A lysine flanked by methionines, the residue that carries biotin in this protein family, marks one edge of our site on the biotin carboxyl carrier protein of acetyl-CoA carboxylase from Leuconostoc. Every structure and binding change here is computed from predicted interfaces, not measured.

Here is the target: MKLEDINDIVKILNENNLTHISFRNGDSKISISKNNLSNFQSGVNAESETEKQVPTSEYITSPTVGTFYVSSDPESTPFISVGQKVTKSTVVGIVEAMKMMTDVLANKDGLIAEILVSDGESIEYGQKLFRLS

And here is our starting minibinder, 84 residues long: DPMMRKIFMRFRNLMRALGANQVSLQDARVVIIRDGRELVVEGRSLENAFRGAFQTYLVLFPPKSGREEAERELEAILALVRAQ

Predicted complex (target, then binder):
């Protein structure tokens, strides 16, 4: 993070009526908040009770509870097809829960052997979404 | 809400085209992950949060090309947000 970047970020915070900007890079973190309103931003993850243990190497599992979508938009092709190679950073779907929406990553390398989830399906924490070969 | 999902997905697709790995939205709070680095931006409105997150992301991760096209897509997304 360069000093010029910090100046630019402060400018962006002011120009866009933002209340908070933070950036974490490994051990370092910068955080800028506006005004005297201190908001404790609790993590807003949809925490679910977890009974399942460590995911097996054979499956990609759901990181949270919510509604699963197989594509970025109903008119688009699905993110994942059977036989597709994935890496840890490959997006396999999107989960919507309450007021939250987020990408779901494969989080492991492999080949997709089977798709176990349907578009619009309600999913649980740790639910098997894809099987790897 | 189908329209909010569409708006989120367009913003998410834009940020992924700019190299983001994961995009999350909660109310007016945007989280962008790239290569294990985390950017969080919170605004007073969804429009503020999207524009702020986009601009901050480009400061931290300047694109080699396509900045003008990305800016046009952002403005199209913001127009949808305003129409809500």
């Amino acid at each position: 993070m360069k000093l010029e970047d910090i100046n630019d970020i402060v400018k962006i915070l002011n120009e866009n009526n933002l209340t908070h900007i933070s950036f974490r890079n490994g051990d370092s973190k910068i955080s800028i908040s506006k005004n005297n309103l201190s908001n404790f931003q609790s993590g807003v993850n949809a925490e679910s009770e977890t009974e399942k243990q460590v995911p097996t190497s054979e499956y990609i599992t759901s990181p949270t509870v919510g509604t699963f979508y197989v594509s970025s938009d109903p008119e688009s092709t699905p993110f994942i097809s059977v036989g597709q190679k994935v890496t840890k950073s490959t997006v396999v779907g999107i989960v919507e829960a309450m007021k939250m929406m987020t990408d779901v990553l494969a989080n492991k390398d492999g080949l997709i052997a089977e798709i176990l989830v349907s578009d619009g399906e309600s999913i649980e924490y740790g639910q098997k979404l894809f099987r790897l070969s | 809400d189908p329209m909010m999902r569409k708006i989120f997905m367009r913003f998410r697709n834009l940020m992924r085209a700019l190299g983001a790995n994961q995009v999350s939205l909660q109310d007016a709070r945007v989280v962008i992950i790239r290569d294990g680095r985390e950017l969080v931006v919170e605004g007073r409105s969804l429009e503020n949060a999207f524009r702020g997150a986009f601009q901050t992301y480009l400061v931290l991760f300047p694109p080699k090309s396509g900045r003008e096209e990305a800016e046009r897509e952002l403005e199209a997304i913001l127009a949808l947000v305003r129409a809500q």

The binder holds two patches. Its first helix and first strand meet the target around Ile94, Met101 and Asp103, near that lysine, Lys99. Its third strand pairs with the target strand from Thr19 to Arg24, while its second helix lies against the target's Ile9, Ile12 and Phe23. Each mutant builds on the best design so far, which I'll call the working design.

The mutant p.Glu38Lys/p.Leu60His is predicted to weaken binding. Beforehand, the binder's Glu38 pairs backbones with target Arg24, and its Leu60 rests on target Phe23. The mutant cannot be placed reliably, so I can only suspect that a positive charge near arginine, or a more polar group against phenylalanine, fits poorly.

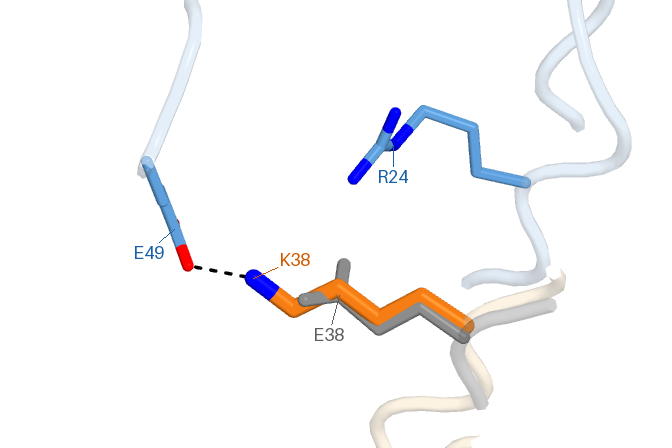
Here is p.Glu38Lys, with the old side chain gray, the new one orange, and target Arg24 and Glu49 blue. These views use one predicted model apiece and draw its polar contacts as dashes; a bond that most other predictions lack is treated as absent in the text.

By prediction, p.Asp1Ser/p.Met9Ser is likely beneficial for binding, relative to the working design. At the binder's tip, Asp1 only grazes target Glu96, whereas Ser1 hydrogen-bonds to it through the backbone, plausibly with less repulsion. In the first helix, Ser9 stays against target Ser72 but gives up Ile94, which the binder's Arg5 now reaches. We keep both mutations.

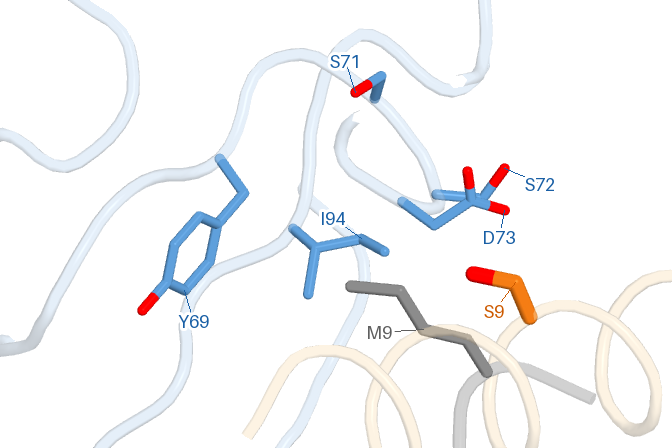
The mutation p.Met9Ser appears with target Tyr69, Ser71, Ser72, Asp73 and Ile94.

I'd call p.Phe8Met/p.Arg16Trp/p.Glu38Asp/p.Arg44Ser a predicted loser for binding. In the first helix, Phe8 spans target Ile94 and Met101 through Asp103, while methionine reaches only Met101. Binder Trp16 trades a hydrogen bond to target Ser89 for contact with Phe79, and Ser44, in a binder loop, lets go of target Thr19. The binder's Asp38 gains a salt bridge to target Arg24, apparently too little compensation.

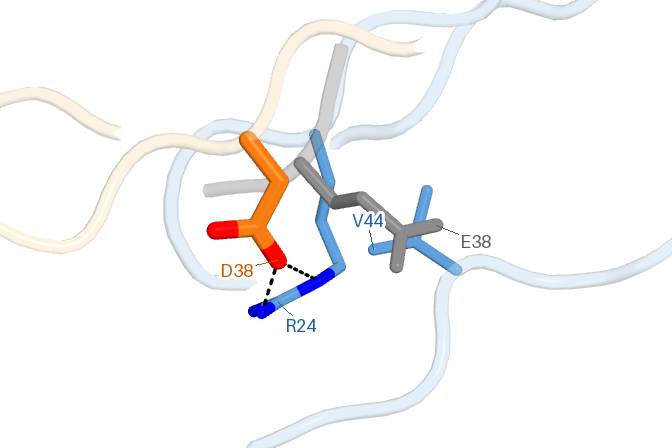
We see p.Glu38Asp with target Arg24 and Val44.

Consider p.Asn21His/p.Ser24His/p.Ala28Asp/p.Lys64Glu, which tends to improve modelled binding. On the first strand, His24 preserves serine's hydrogen bond to target Thr102 and also leans against that residue. Binder position 21 still just brushes target Leu105, and the loop positions, 28 and 64, make no lasting contact. The added packing may help, though nothing isolates it. All four go forward.

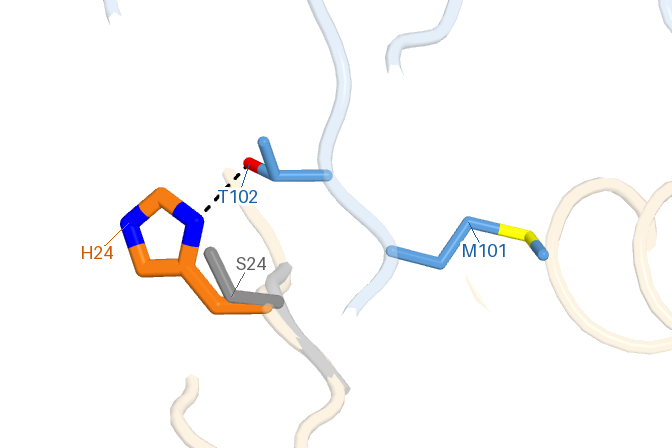
This is p.Ser24His beside target Met101 and Thr102.

Consider p.Ser9Met/p.Arg37Lys. Relative to the working design, predicted affinity is lowered. On the third strand, Lys37 touches target Phe23 and Asn25 just as arginine does. The restored Met9 presses on target Ser72 and Ile94, while the binder's Pro2, Arg5 and Phe8 each lose contact, suggesting that bulk here unseats the first helix.

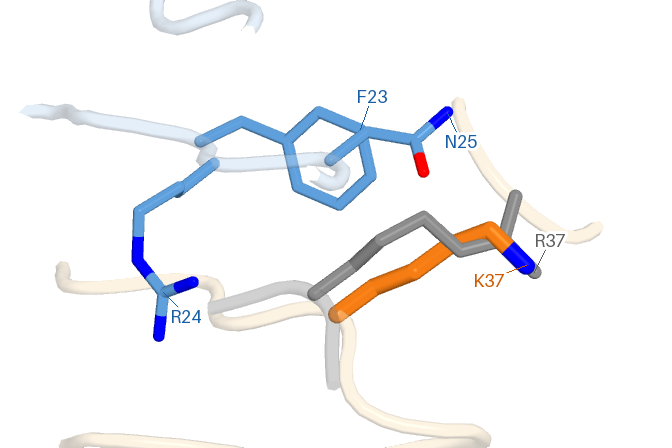
The mutation p.Arg37Lys is drawn with target Phe23, Arg24 and Asn25.

Introducing p.Leu39Val/p.Arg51Gly sharply lowers the binder's predicted affinity. In the working design, Leu39 on the third strand meets target Phe23, and Arg51 on the second helix meets target Asn16. No trustworthy pose emerges for the mutant. Valine may fall short of the ring, and glycine may loosen the helix.

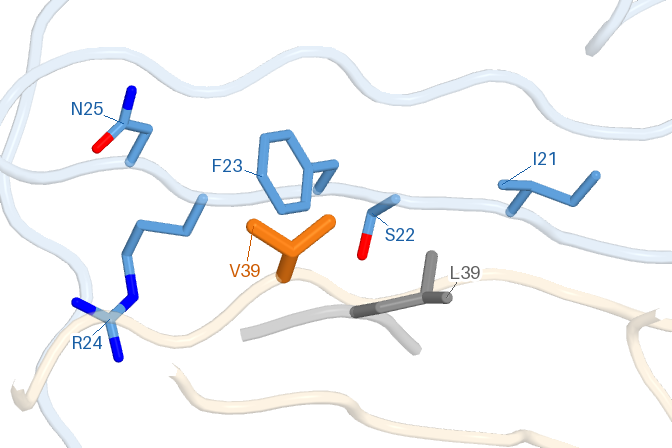
Here p.Leu39Val is laid onto the earlier pose, alongside target Ile21 through Asn25.

The pair p.Met4Leu/p.Glu38Phe weakens computed binding. The binder docks differently: position 38 abandons its backbone pairing with target Arg24 and lies against Asn35, Asn36 and Leu37 instead. In the first helix, Met4 skims target Met101, whereas Leu4 meets target Lys99. Perhaps the new packing is a poor substitute for strand pairing.

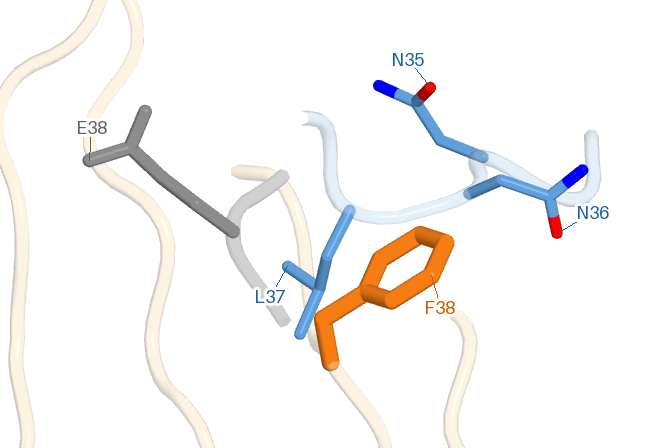
We see p.Glu38Phe with target Asn35, Asn36 and Leu37, the old binder laid onto the new pose.

Relative to the working design, p.Leu39Lys/p.Phe61Tyr is expected to be detrimental to binding. Both original residues lean on target Phe23. Lys39 still does, but brings a charge to a greasy surface, while Tyr61, in the loop after the second helix, loses steady contact. I infer that the hydrophobic cluster around the target's ring suffers.

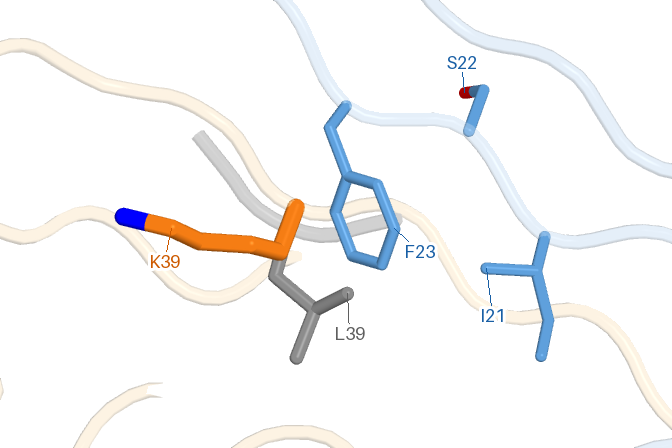
This is p.Leu39Lys beside target Ile21, Ser22 and Phe23.

I'd call p.Arg12Gln/p.Glu38Gln/p.Arg51Leu/p.Val59Phe a heavy loser for predicted binding. In the first helix, Gln12 forfeits arginine's salt bridge to target Asp103 and its contact with Val91. Binder positions 38 and 51 keep their partners, while Phe59, on the second helix, adds target Ile9 to Asp5 and Asp8. The lost charge pair is a natural suspect, but the whole pose shifts too.

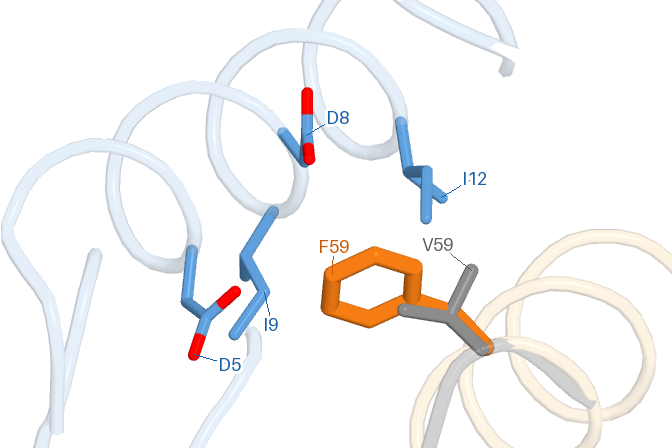
The mutation p.Val59Phe appears with target Asp5, Asp8, Ile9 and Ile12, the old binder laid onto the new pose.

Consider p.Glu42Ser/p.Leu60Phe, which tends to worsen modelled binding greatly. On the third strand, Ser42 retains the backbone bonds to target Thr19 and His20. The binder's Phe60 reaches beyond target Phe23 to Met1 and Ile9, while its helix neighbour Thr56 loses that same Ile9. Crowding is plausible, although losing the glutamate could also matter.

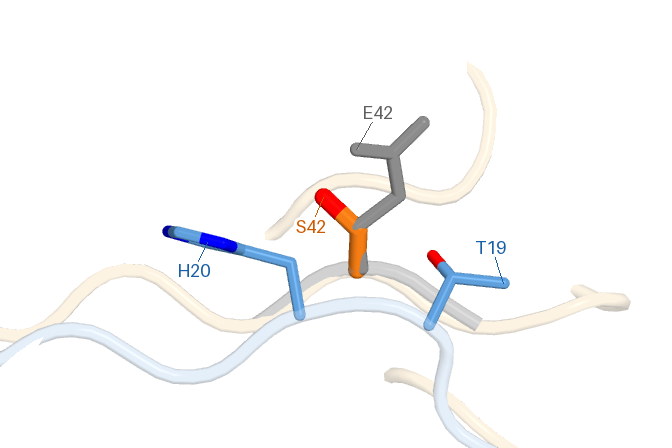
Here is p.Glu42Ser with target Thr19 and His20.

Consider p.Ser9Met/p.Ala17Pro/p.His21Asp/p.His24Ser. Against the working design, computed affinity is lowered. Binder Met9 again fills in against target Ser72 and Ile94, and again the first helix sheds contacts elsewhere. Asp21 brings the binder's negative charge near target Asp103, which may be unwelcome. Its Ser24 still holds target Thr102, and its loop residue Pro17 has no steady partner.

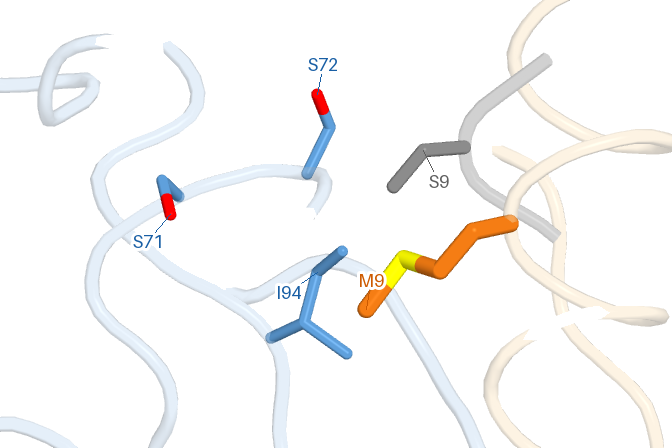
We see p.Ser9Met with target Ser71, Ser72 and Ile94.

Introducing p.Ser65Pro into the binder raises its predicted affinity. Neither residue makes sustained contact from this loop, so the interface doesn't explain the gain. Proline restricts the backbone and might steady the fold. It joins the working design.

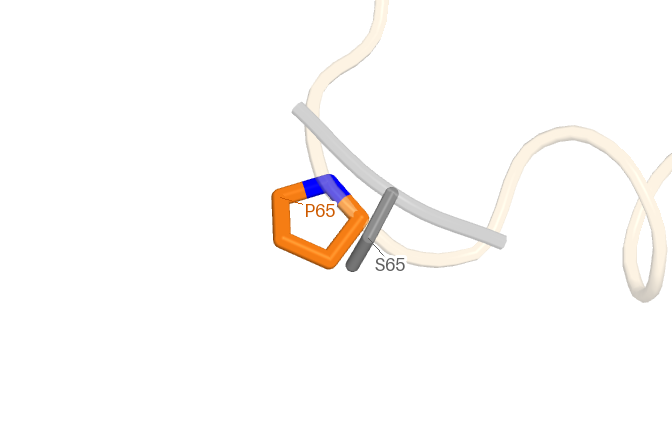
This is p.Ser65Pro, with no target residue close enough to draw.

The mutant p.Arg5Asn/p.Leu39Met is predicted to weaken binding severely. In the first helix, Arg5 stretches across target Tyr69, Ile94 and Met101; the shorter asparagine loses Tyr69, though it hydrogen-bonds to the backbone of target Ser71. Binder Met39 only grazes the target's Phe23, where leucine sits against it. Both patches seem to loosen, and either could be responsible.

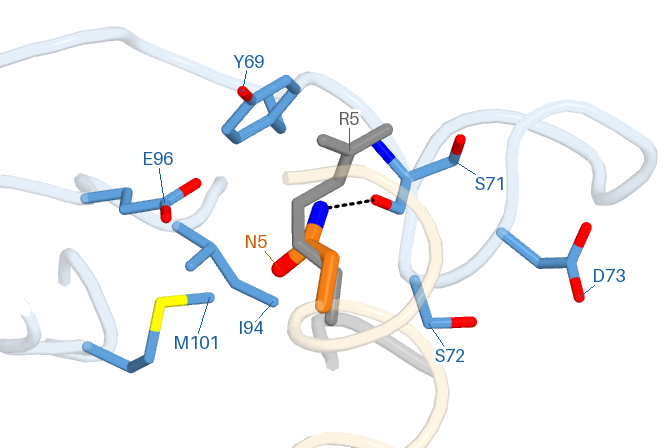
The mutation p.Arg5Asn is drawn among target residues including Tyr69, Ser71, Ile94 and Met101.

By prediction, p.Pro2Arg/p.Ala17Pro is likely beneficial for binding, compared with the working design. At the start of the first helix, Arg2 rests on target Pro74 just as proline does. Binder position 17 remains without steady contact, while its Phe8 picks up target Ile94. A subtle reseating of the helix is possible. We carry both forward.

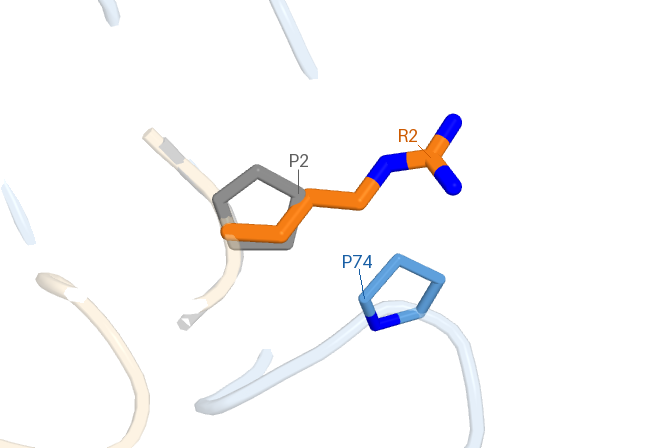
Here is p.Pro2Arg beside target Pro74.

I'd call p.Gln55Phe about neutral for predicted binding. On the second helix, Gln55 touches target Ile12 and hydrogen-bonds to Asn16; phenylalanine keeps only Ile12. A larger hydrophobic surface may offset the missing bond. Glutamine stays.

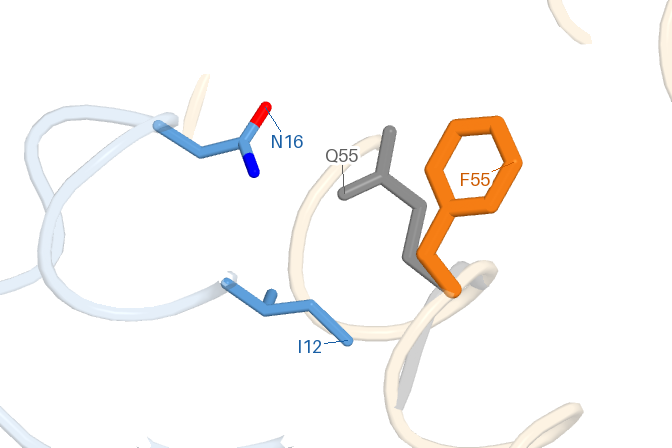
We see p.Gln55Phe with target Ile12 and Asn16.

Consider p.Arg2Pro/p.Ala79Glu, which tends to leave modelled binding alone. Binder Pro2 still meets target Pro74, its Lys6 regains a backbone bond to target Ser72, and position 79, on the third helix, stays out of the interface. This hints that Pro17 matters more than Arg2 in their shared gain, though Glu79 clouds the comparison. The working design stands.

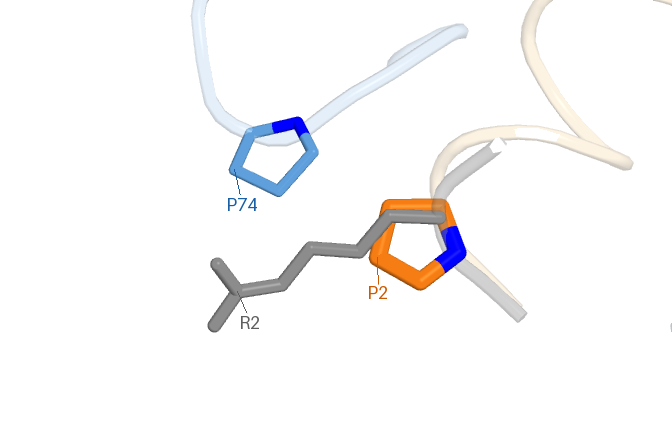
This is p.Arg2Pro next to target Pro74.

Consider p.Leu25Phe. Relative to the working design, predicted affinity is sharply lowered. This first-strand position keeps its backbone bond to target Met101, but the neighbouring binder His24 loses its hydrogen bond to target Thr102. The first helix actually gains contacts, including a salt bridge from Arg2 to target Glu75. The ring may distort local packing, but the contacts hardly explain so large a drop.

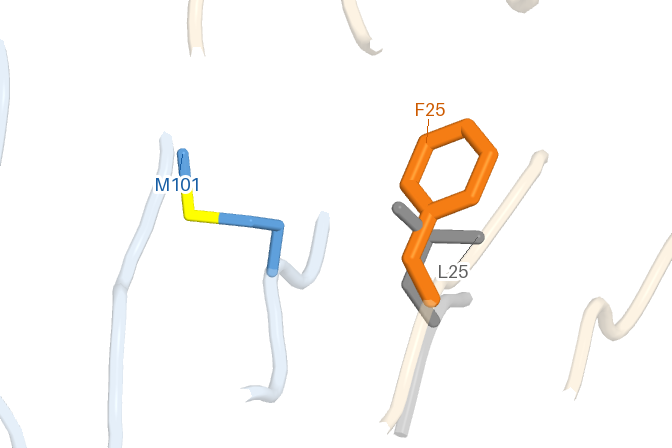
The mutation p.Leu25Phe appears with target Met101.

Introducing p.Ser9Ile greatly lowers the binder's computed affinity. Serine scarcely reaches target Ser72 and Ile94, whereas isoleucine presses on both. Here the mutation stands alone, and it agrees with the methionine mutants: the first helix appears to sit best with little bulk at this position.

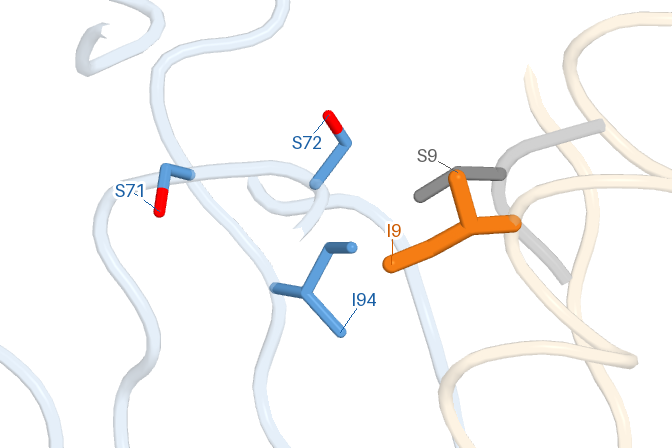
Here is p.Ser9Ile with target Ser71, Ser72 and Ile94.

The best design overall therefore carries p.Asp1Ser/p.Pro2Arg/p.Met9Ser/p.Ala17Pro/p.Asn21His/p.Ser24His/p.Ala28Asp/p.Lys64Glu/p.Ser65Pro. It is predicted to bind far better than the start, with a confidently modelled interface.

Its sequence is: SRMMRKIFSRFRNLMRPLGAHQVHLQDDRVVIIRDGRELVVEGRSLENAFRGAFQTYLVLFPPEPGREEAERELEAILALVRAQ

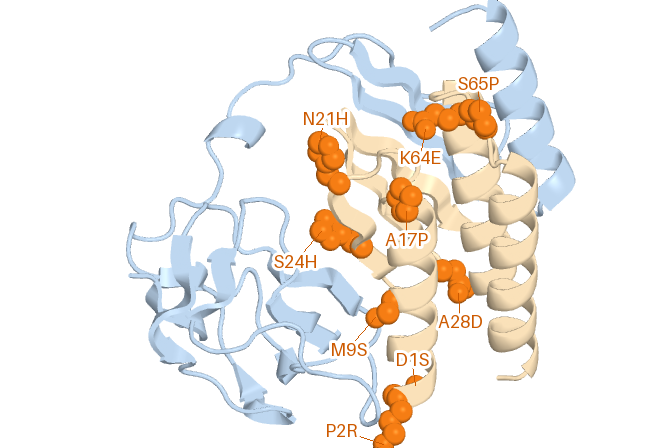
The whole final complex shows the target in pale blue and the binder in pale orange, with side chains that differ from the start as orange spheres.

So what does this target want? At the patch around its Ile94, the predictions favor a binder helix with a long Arg5 reaching target Tyr69, an aromatic Phe8 over target Ile94 and Met101, and a positive Arg12 paired with target Asp103. They favor a small serine at binder position 9 and, on the first strand, Leu25 next to a histidine that hydrogen-bonds to target Thr102.

At the other patch, they favor backbone pairing through binder positions 38, 40 and 42, with the hydrophobic Leu39, Leu60 and Phe61 gathered around target Phe23. Binder position 55 accepts glutamine or phenylalanine. Away from the interface, proline is favored at 65 and possibly at 17.

The clearest things to avoid are isoleucine at 9 and phenylalanine at 25, since each is tested alone. Combined mutations also argue against shortening the binder's Arg5 or Arg12, or replacing its Glu38, Leu39 or Leu60. Above all, the predictions favor side chains sized to leave both patches seated, even where a larger one would touch more of the target.